A methionine stands in a short loop of the target, directly after a proline, with two phenylalanines a little further along the chain. The target is a nuclear transport factor 2 family protein from Nocardioidaceae, possibly one domain of it, and the binder was an 83-residue helical minibinder. Every structure here was a computer model, and every effect on binding was predicted by scoring those models, with nothing measured.

Target sequence: MTDIEALTARLQRLEDIEAARNMHHVYAEILEEPNAKTVGQLFADDGVLRTPMGDFVGRDDIEGFYAMAFEADTSVKQHLIVNPKVISAEPGLVRLQSYFLYLGRGDDASVIGWGTYDDLIDVSGPDPLFREKTIGIIVGTTLEAGWKKVVQ

Starting binder sequence: RTKEELKEELEEVYEELQKEADELGDPEVAGLLMQLKIYLAGVQWKVEKGSMSEEERDKAVDEAIEKAREFFEEKVEEYEARQ

The two are predicted to dock like this:
Amino acid sequence: MTDIEALTARLQRLEDIEAARNMHHVYAEILEEPNAKTVGQLFADDGVLRTPMGDFVGRDDIEGFYAMAFEADTSVKQHLIVNPKVISAEPGLVRLQSYFLYLGRGDDASVIGWGTYDDLIDVSGPDPLFREKTIGIIVGTTLEAGWKKVVQ
Amino acid sequence: RTKEELKEELEEVYEELQKEADELGDPEVAGLLMQLKIYLAGVQWKVEKGSMSEEERDKAVDEAIEKAREFFEEKVEEYEARQ
């Protein structure tokens, strides 16, 4: 591998990682004005969404999940996706692990929750796509109800 | 079972668990209830979509109810361990 080829490969890796990180901004923005079709378009046709309650395979099922989630929880929320860690970065394919926090305005409550994302992101095309997104929930609650330390 | 009957079963399970969660008053159990509401709603959407056979719909709803009860019981056990 020549020096130019080596530098080009390093630059490509950094560009792939940046494109993957930018996907978190895109995703969070879409969740501010929730639309299940728009969220579903962020996934590959055969993408997978994994949740603690089950998996949704393919864009149609994923759209269904988000449509029902938005109907079930009408609070106006913002998501903050933070501390992304690069787990792997192969050409065109990046895996990130991150935390998310959401803060929201419910009808009668201040909504808060946090958890984790494990995202496998295809950045080989013009627009990044989730191949897999795994959502972990640590806490989902209200400020009024609060949360406590888990005791053994 | 009809699609409407399956929907009613999903709603009844959620209401049962909601009542139990309300009695506990624990925020982590309440947080699980929100997750279960979303999960069961997703199952209902799949049933309504119309791509499943009657047998597939019955199985999906039965499995969803069983899974929801299992997750709820596990969360309640965690709560009891904190007492």

Each mutant was made from the best binder so far, called the template, and compared with it. The starting design was the first template, and it could not be placed on the target with confidence.

The first mutant changed Glu28 to Asp, Gln35 to Ser and Tyr39 to Arg, all in the binder's second helix, and it scored below the template. The edits shortened two polar side chains and replaced an aromatic ring with a positive charge. Neither binder had a dependable pose, so no contact could explain the drop.

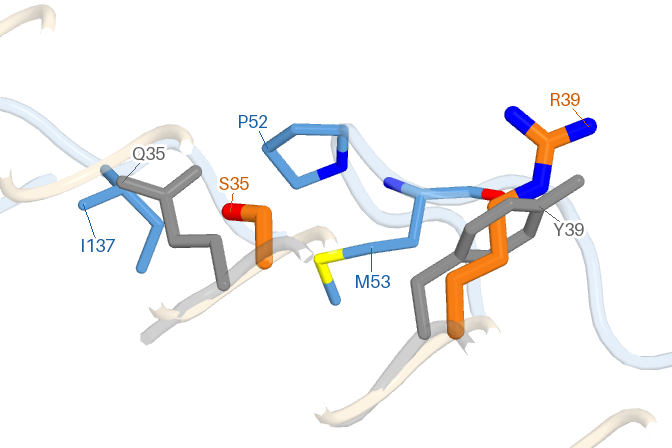
Binder edits Tyr39 to Arg and Gln35 to Ser near target Pro52, Met53 and Ile137, with old side chains in gray, new ones in orange and target residues in blue. The close-ups each come from a single predicted structure, whose polar contacts are dashed; the text counts only contacts that most of the models share.

Changing Trp45 to Asn, further along the same helix, also lowered the score. A broad ring system gave way to a small polar amide. Losing nonpolar surface was a plausible cost, although the binder's placement remained too uncertain to show it.

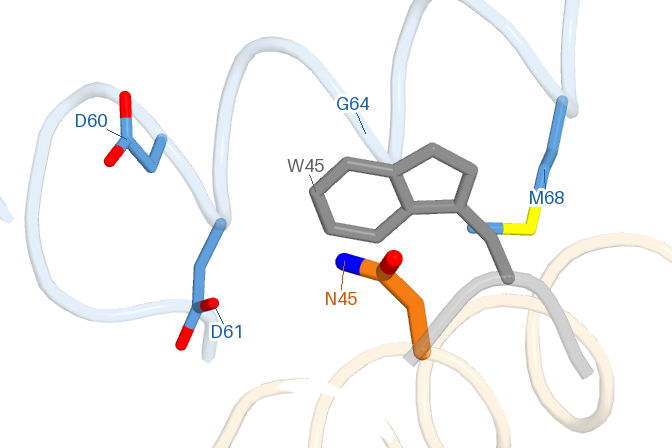
Binder Trp45 to Asn, with target Asp60, Asp61, Gly64 and Met68.

A mutant combining Trp45 to Arg, Lys46 to Trp and Phe71 to Trp scored below the template. It moved the second helix's tryptophan along by one position and enlarged a ring in the third helix. No reliable interface emerged, and the effects of the three edits could not be separated.

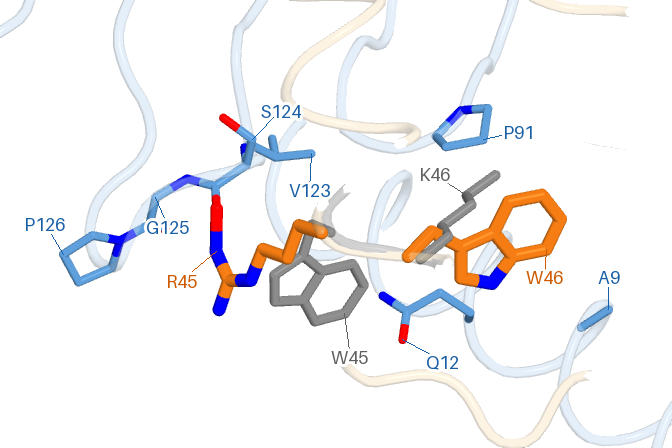
Binder Trp45 to Arg and Lys46 to Trp, with the old binder laid onto the new pose and target residues including Gln12, Pro91, Val123 and Pro126.

Gln35 to His, made alone, scored about level with the template and was not kept. One polar, hydrogen-bonding side chain replaced another of similar reach, and the pose stayed unresolved.

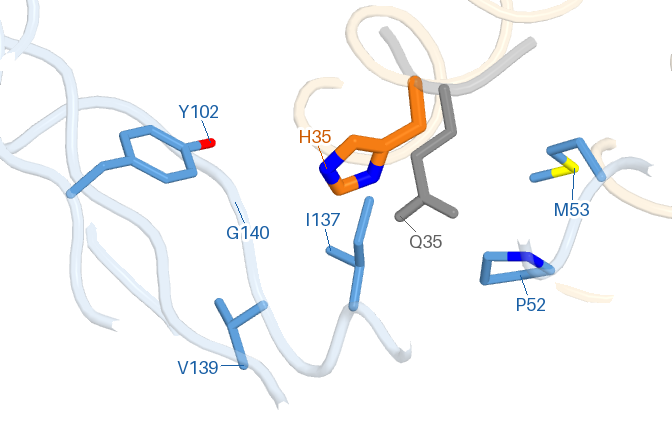
Binder Gln35 to His, with target Pro52, Met53, Tyr102, Ile137, Val139 and Gly140.

Pro27 to Ser, Leu36 to His and Lys49 to Pro together gave a score below the template's. All three lay in the second helix. Proline is usually comfortable at the start of a helix and disruptive later on, so removing an early one and adding a late one may have strained the fold. There were no trustworthy contacts to test that idea against.

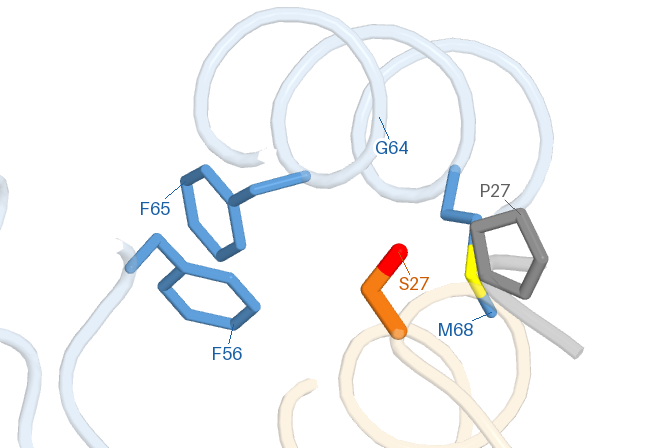
Binder Pro27 to Ser, with the old binder laid onto the new pose and target Phe56, Gly64, Phe65 and Met68.

The next mutant carried Glu28 to Lys, Ala41 to Gly and Lys46 to Phe, and it came in below the template. It reversed a charge, put a flexible glycine in mid-helix and added an aromatic ring. Glycine tends to weaken helices, but without a settled pose the cause stayed open.

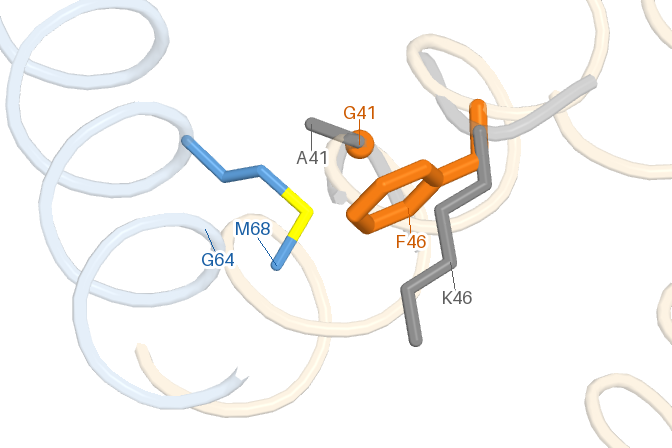
Binder Lys46 to Phe and Ala41 to Gly, with the old binder laid onto the new pose and target Gly64 and Met68.

With Lys46 to Ala, Lys49 to His and Lys67 to Leu, the binder scored below the template. These edits stripped positive charge from the second and third helices. That might have mattered against a target rich in acidic residues, though the models offered no dependable charge pairing before or after.

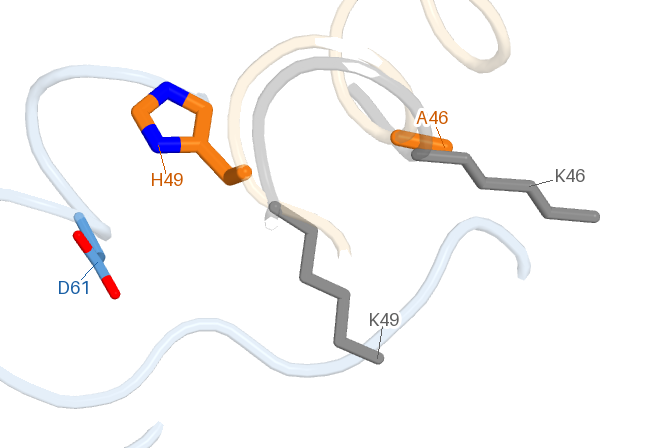
Binder Lys46 to Ala and Lys49 to His, with the old binder laid onto the new pose and target Asp61.

Lys37 to Glu and Tyr39 to Lys in the second helix, joined by Ala81 to Val near the end of the third, brought the score down. As in the first mutant, a charge replaced the tyrosine ring. Once more it came with other edits and an uncertain placement, so its own effect was unknown.

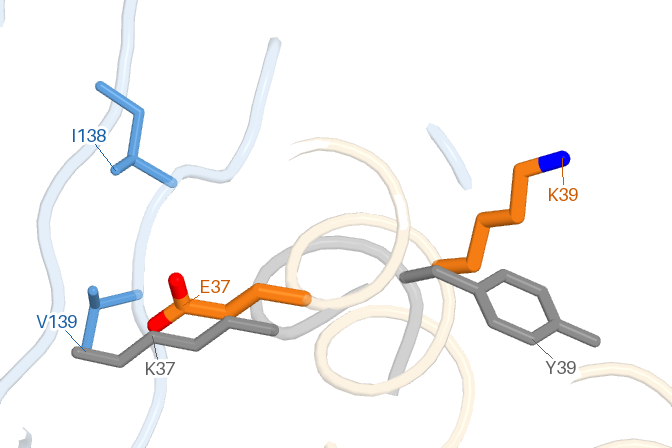
Binder Tyr39 to Lys and Lys37 to Glu, with the old binder laid onto the new pose and target Ile138 and Val139.

The combination of Pro27 to Met, Ile38 to Ala and Lys67 to Arg fell below the template. It exchanged a rigid ring for a flexible chain, cut back a branched hydrophobic side chain and preserved a positive charge. The models again gave no firm contacts to account for the result.

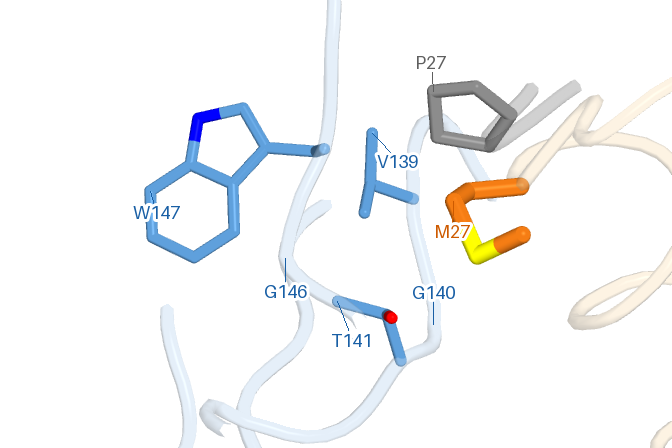
Binder Pro27 to Met, with the old binder laid onto the new pose and target Val139, Gly140, Thr141, Gly146 and Trp147.

Glu28 to Lys, Tyr39 to Leu and Phe71 to Lys made a mutant that scored below the template. Two aromatic rings were lost and the binder became more positive. Position 39 stayed hydrophobic this time, but the pose was still in doubt, and any of the edits could have been responsible.

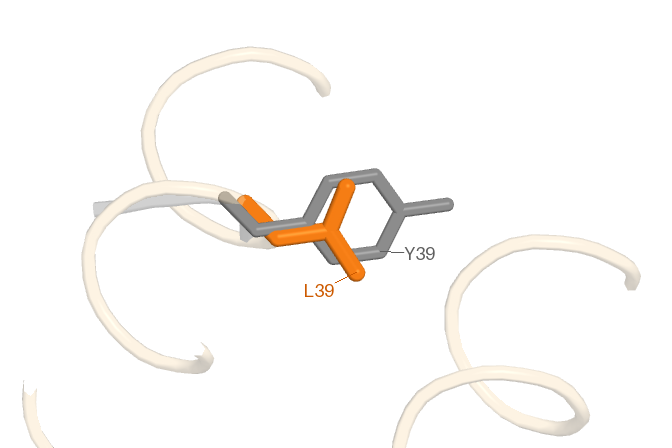
Binder Tyr39 to Leu, with no target residue near enough to draw.

Gln35 to Met, on its own, scored far above the template and took its place. Where the glutamine had no definable partners, the methionine nestled against the target's Thr51, Pro52, Phe65 and Ile137, and the binder now had a credible pose. These residues, drawn from strands, a loop and a helix, formed a largely nonpolar patch. Methionine is about as long as glutamine but has no amide needing hydrogen bonds, so it could probably lie there at less cost. That reading also fitted the lack of any gain from polar histidine, or from the mutant containing serine.

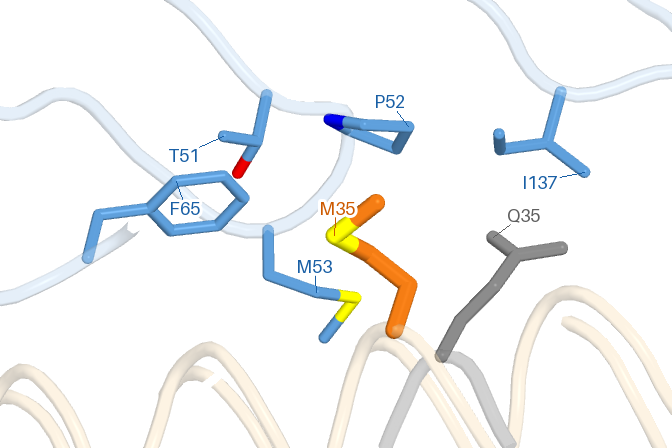
Binder Gln35 to Met, with target Thr51, Pro52, Met53, Phe65 and Ile137.

On this Met35 template, Gly42 to Ala, Lys46 to Leu and Glu78 to Gln together scored above it, and all three were carried forward. Binder Gly42 had only grazed the target's Phe56 and Met68, whereas alanine pressed against both and reached Phe65 as well. Its methyl group probably filled a small gap, and it may also have steadied the second helix.

Binder Lys46 had rested against the target's Phe56 and Asp61 while hydrogen bonding to the backbone of Asp55. Leucine gave up that bond but kept the same packing partners, offering the phenylalanine a fully nonpolar neighbour. Position 78, in the third helix, had no lasting contact with the target as either residue. The contacts pointed toward positions 42 and 46, but no mutant isolated either edit.

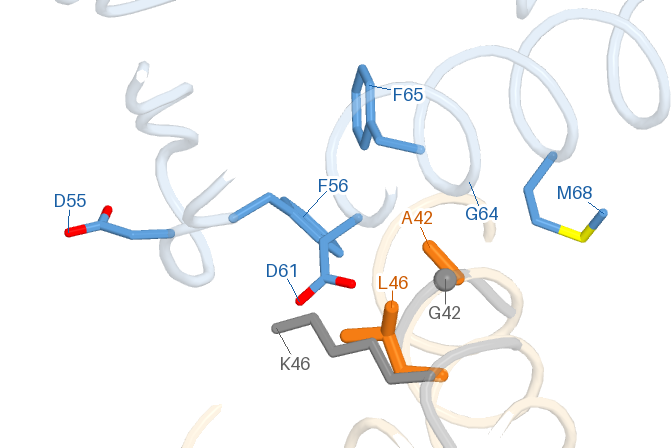
Binder Lys46 to Leu and Gly42 to Ala, with target Asp55, Phe56, Asp61, Gly64, Phe65 and Met68.

Ile65 to Val, in the binder's third helix, left the score essentially unchanged, and the template stayed as it was. Neither side chain engaged the target consistently, and the binder appeared to tolerate being one carbon smaller there.

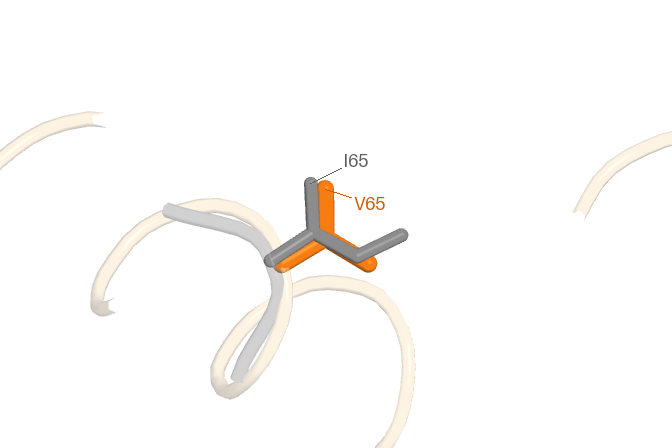
Binder Ile65 to Val, with no target residue within drawing range.

A mutant with Glu70 to Ala scored neither clearly above nor clearly below the template and was set aside. This third-helix position made no persistent target contact before or after, so removing its charge probably left the interface undisturbed.

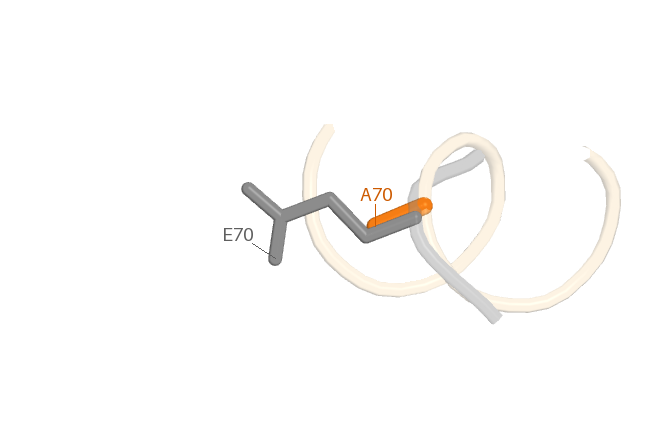
Binder Glu70 to Ala, with no target residue close enough to show.

Changing Met35 to Trp sent the score far below the template's. The tryptophan kept the methionine's contacts with the target's Thr51, Pro52, Phe65 and Ile137 and added Ile135. Elsewhere, however, binder Ala64 lost its packing against target Met53. The large, rigid ring may have wedged the binder out of its close fit. Touching more of the target was not enough, and the patch seemed to favor a slim, flexible side chain as well as a nonpolar one.

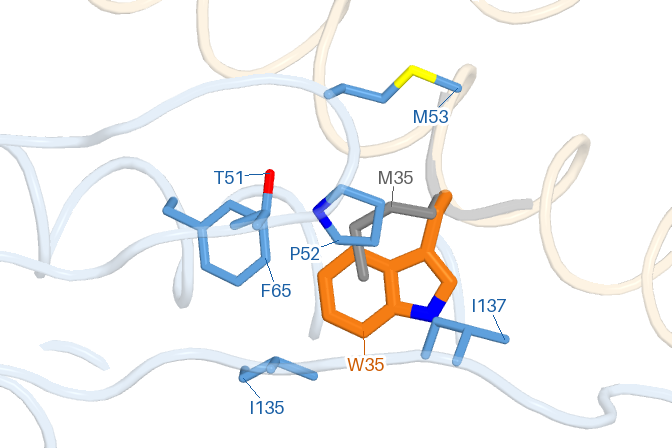
Binder Met35 to Trp, with target Thr51, Pro52, Met53, Phe65, Ile135 and Ile137.

Met34 to Lys and Ala41 to Gly in the second helix, with Ser53 to Thr in the following loop, scored below the template. Binder Met34 had made no regular target contact, while the lysine lay against the target's Asp73, formed a salt bridge with it and hydrogen bonded to Tyr102. Binder Gln78 also gained a contact with target Val151, and binder position 53 remained uninvolved.

Against those gains, binder Ala41 had sat firmly on target Met68, which glycine only brushed, and neighbouring Ala42 lost touch with target Phe65. The new polar contacts may have been too little to repay looser packing and a more flexible helix. Ala41 to Gly had appeared in an earlier lower-scoring mutant too, though it was never tested alone.

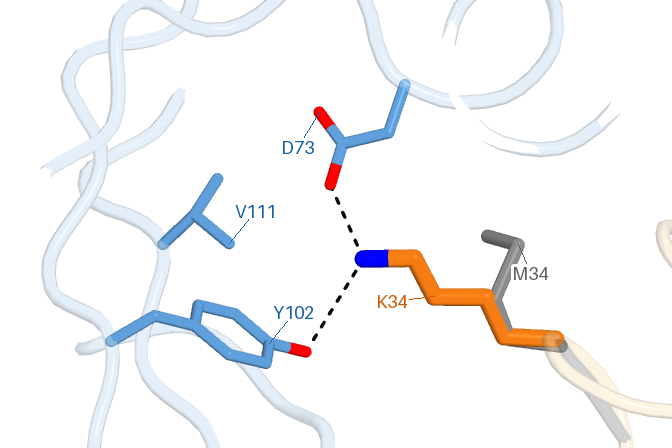
Binder Met34 to Lys, with target Asp73, Tyr102 and Val111.

The best design overall was the template carrying Gln35 to Met, Gly42 to Ala, Lys46 to Leu and Glu78 to Gln. It scored far above the starting design, and its interface was predicted with confidence.

Final binder sequence: RTKEELKEELEEVYEELQKEADELGDPEVAGLLMMLKIYLAAVQWLVEKGSMSEEERDKAVDEAIEKAREFFEEKVEQYEARQ

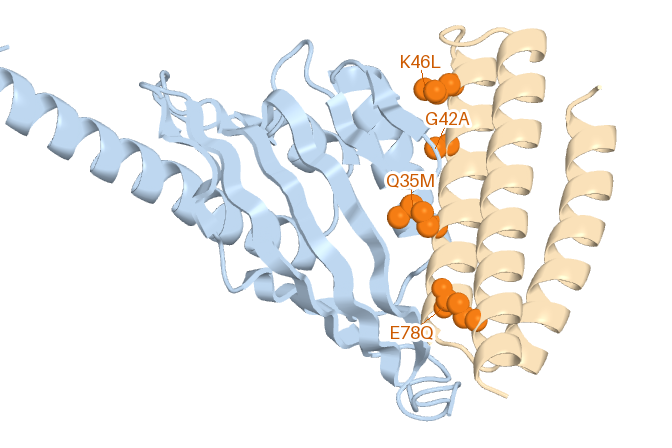
The whole final complex, with the target in pale blue, the binder in pale orange and side chains that differ from the start as orange spheres.

Against this target, the predictions favored a helix presenting a closely fitted nonpolar face. The clearest preference was at binder position 35, for a slender, flexible methionine against the target's Thr51, Pro52, Phe65 and Ile137. Small alanines at 41 and 42 met target Met68, with Ala42 also reaching Phe56 and Phe65. Larger hydrophobic side chains surrounded them: binder Ile38 on target Phe65, Met68 and Ala69, binder Trp45 on Gly64 and Met68, and binder Leu46 on Phe56 and Asp61. The target's loop methionine, Met53, was enclosed by binder Leu32, Leu36, Tyr39 and Ala64, with Lys67 hydrogen bonding to its backbone.

Polar contacts secured the ends of this face in the model. Binder Lys49 formed a salt bridge with target Asp61, and binder Ser51 hydrogen bonded to the same residue. At the other end, the backbones of binder Pro27 and Gly31 bonded to target Gly140, while the proline ring lay against Val139, Thr141 and Trp147.

The predictions argued against polar or bulky side chains at binder position 35. More tentatively, they disfavored glycine at 41 or 42, loss of the rings at 39 and 45, and adding charge pairs at the expense of packing. Trimming binder positions 65 and 70, away from the interface, brought no predicted gain.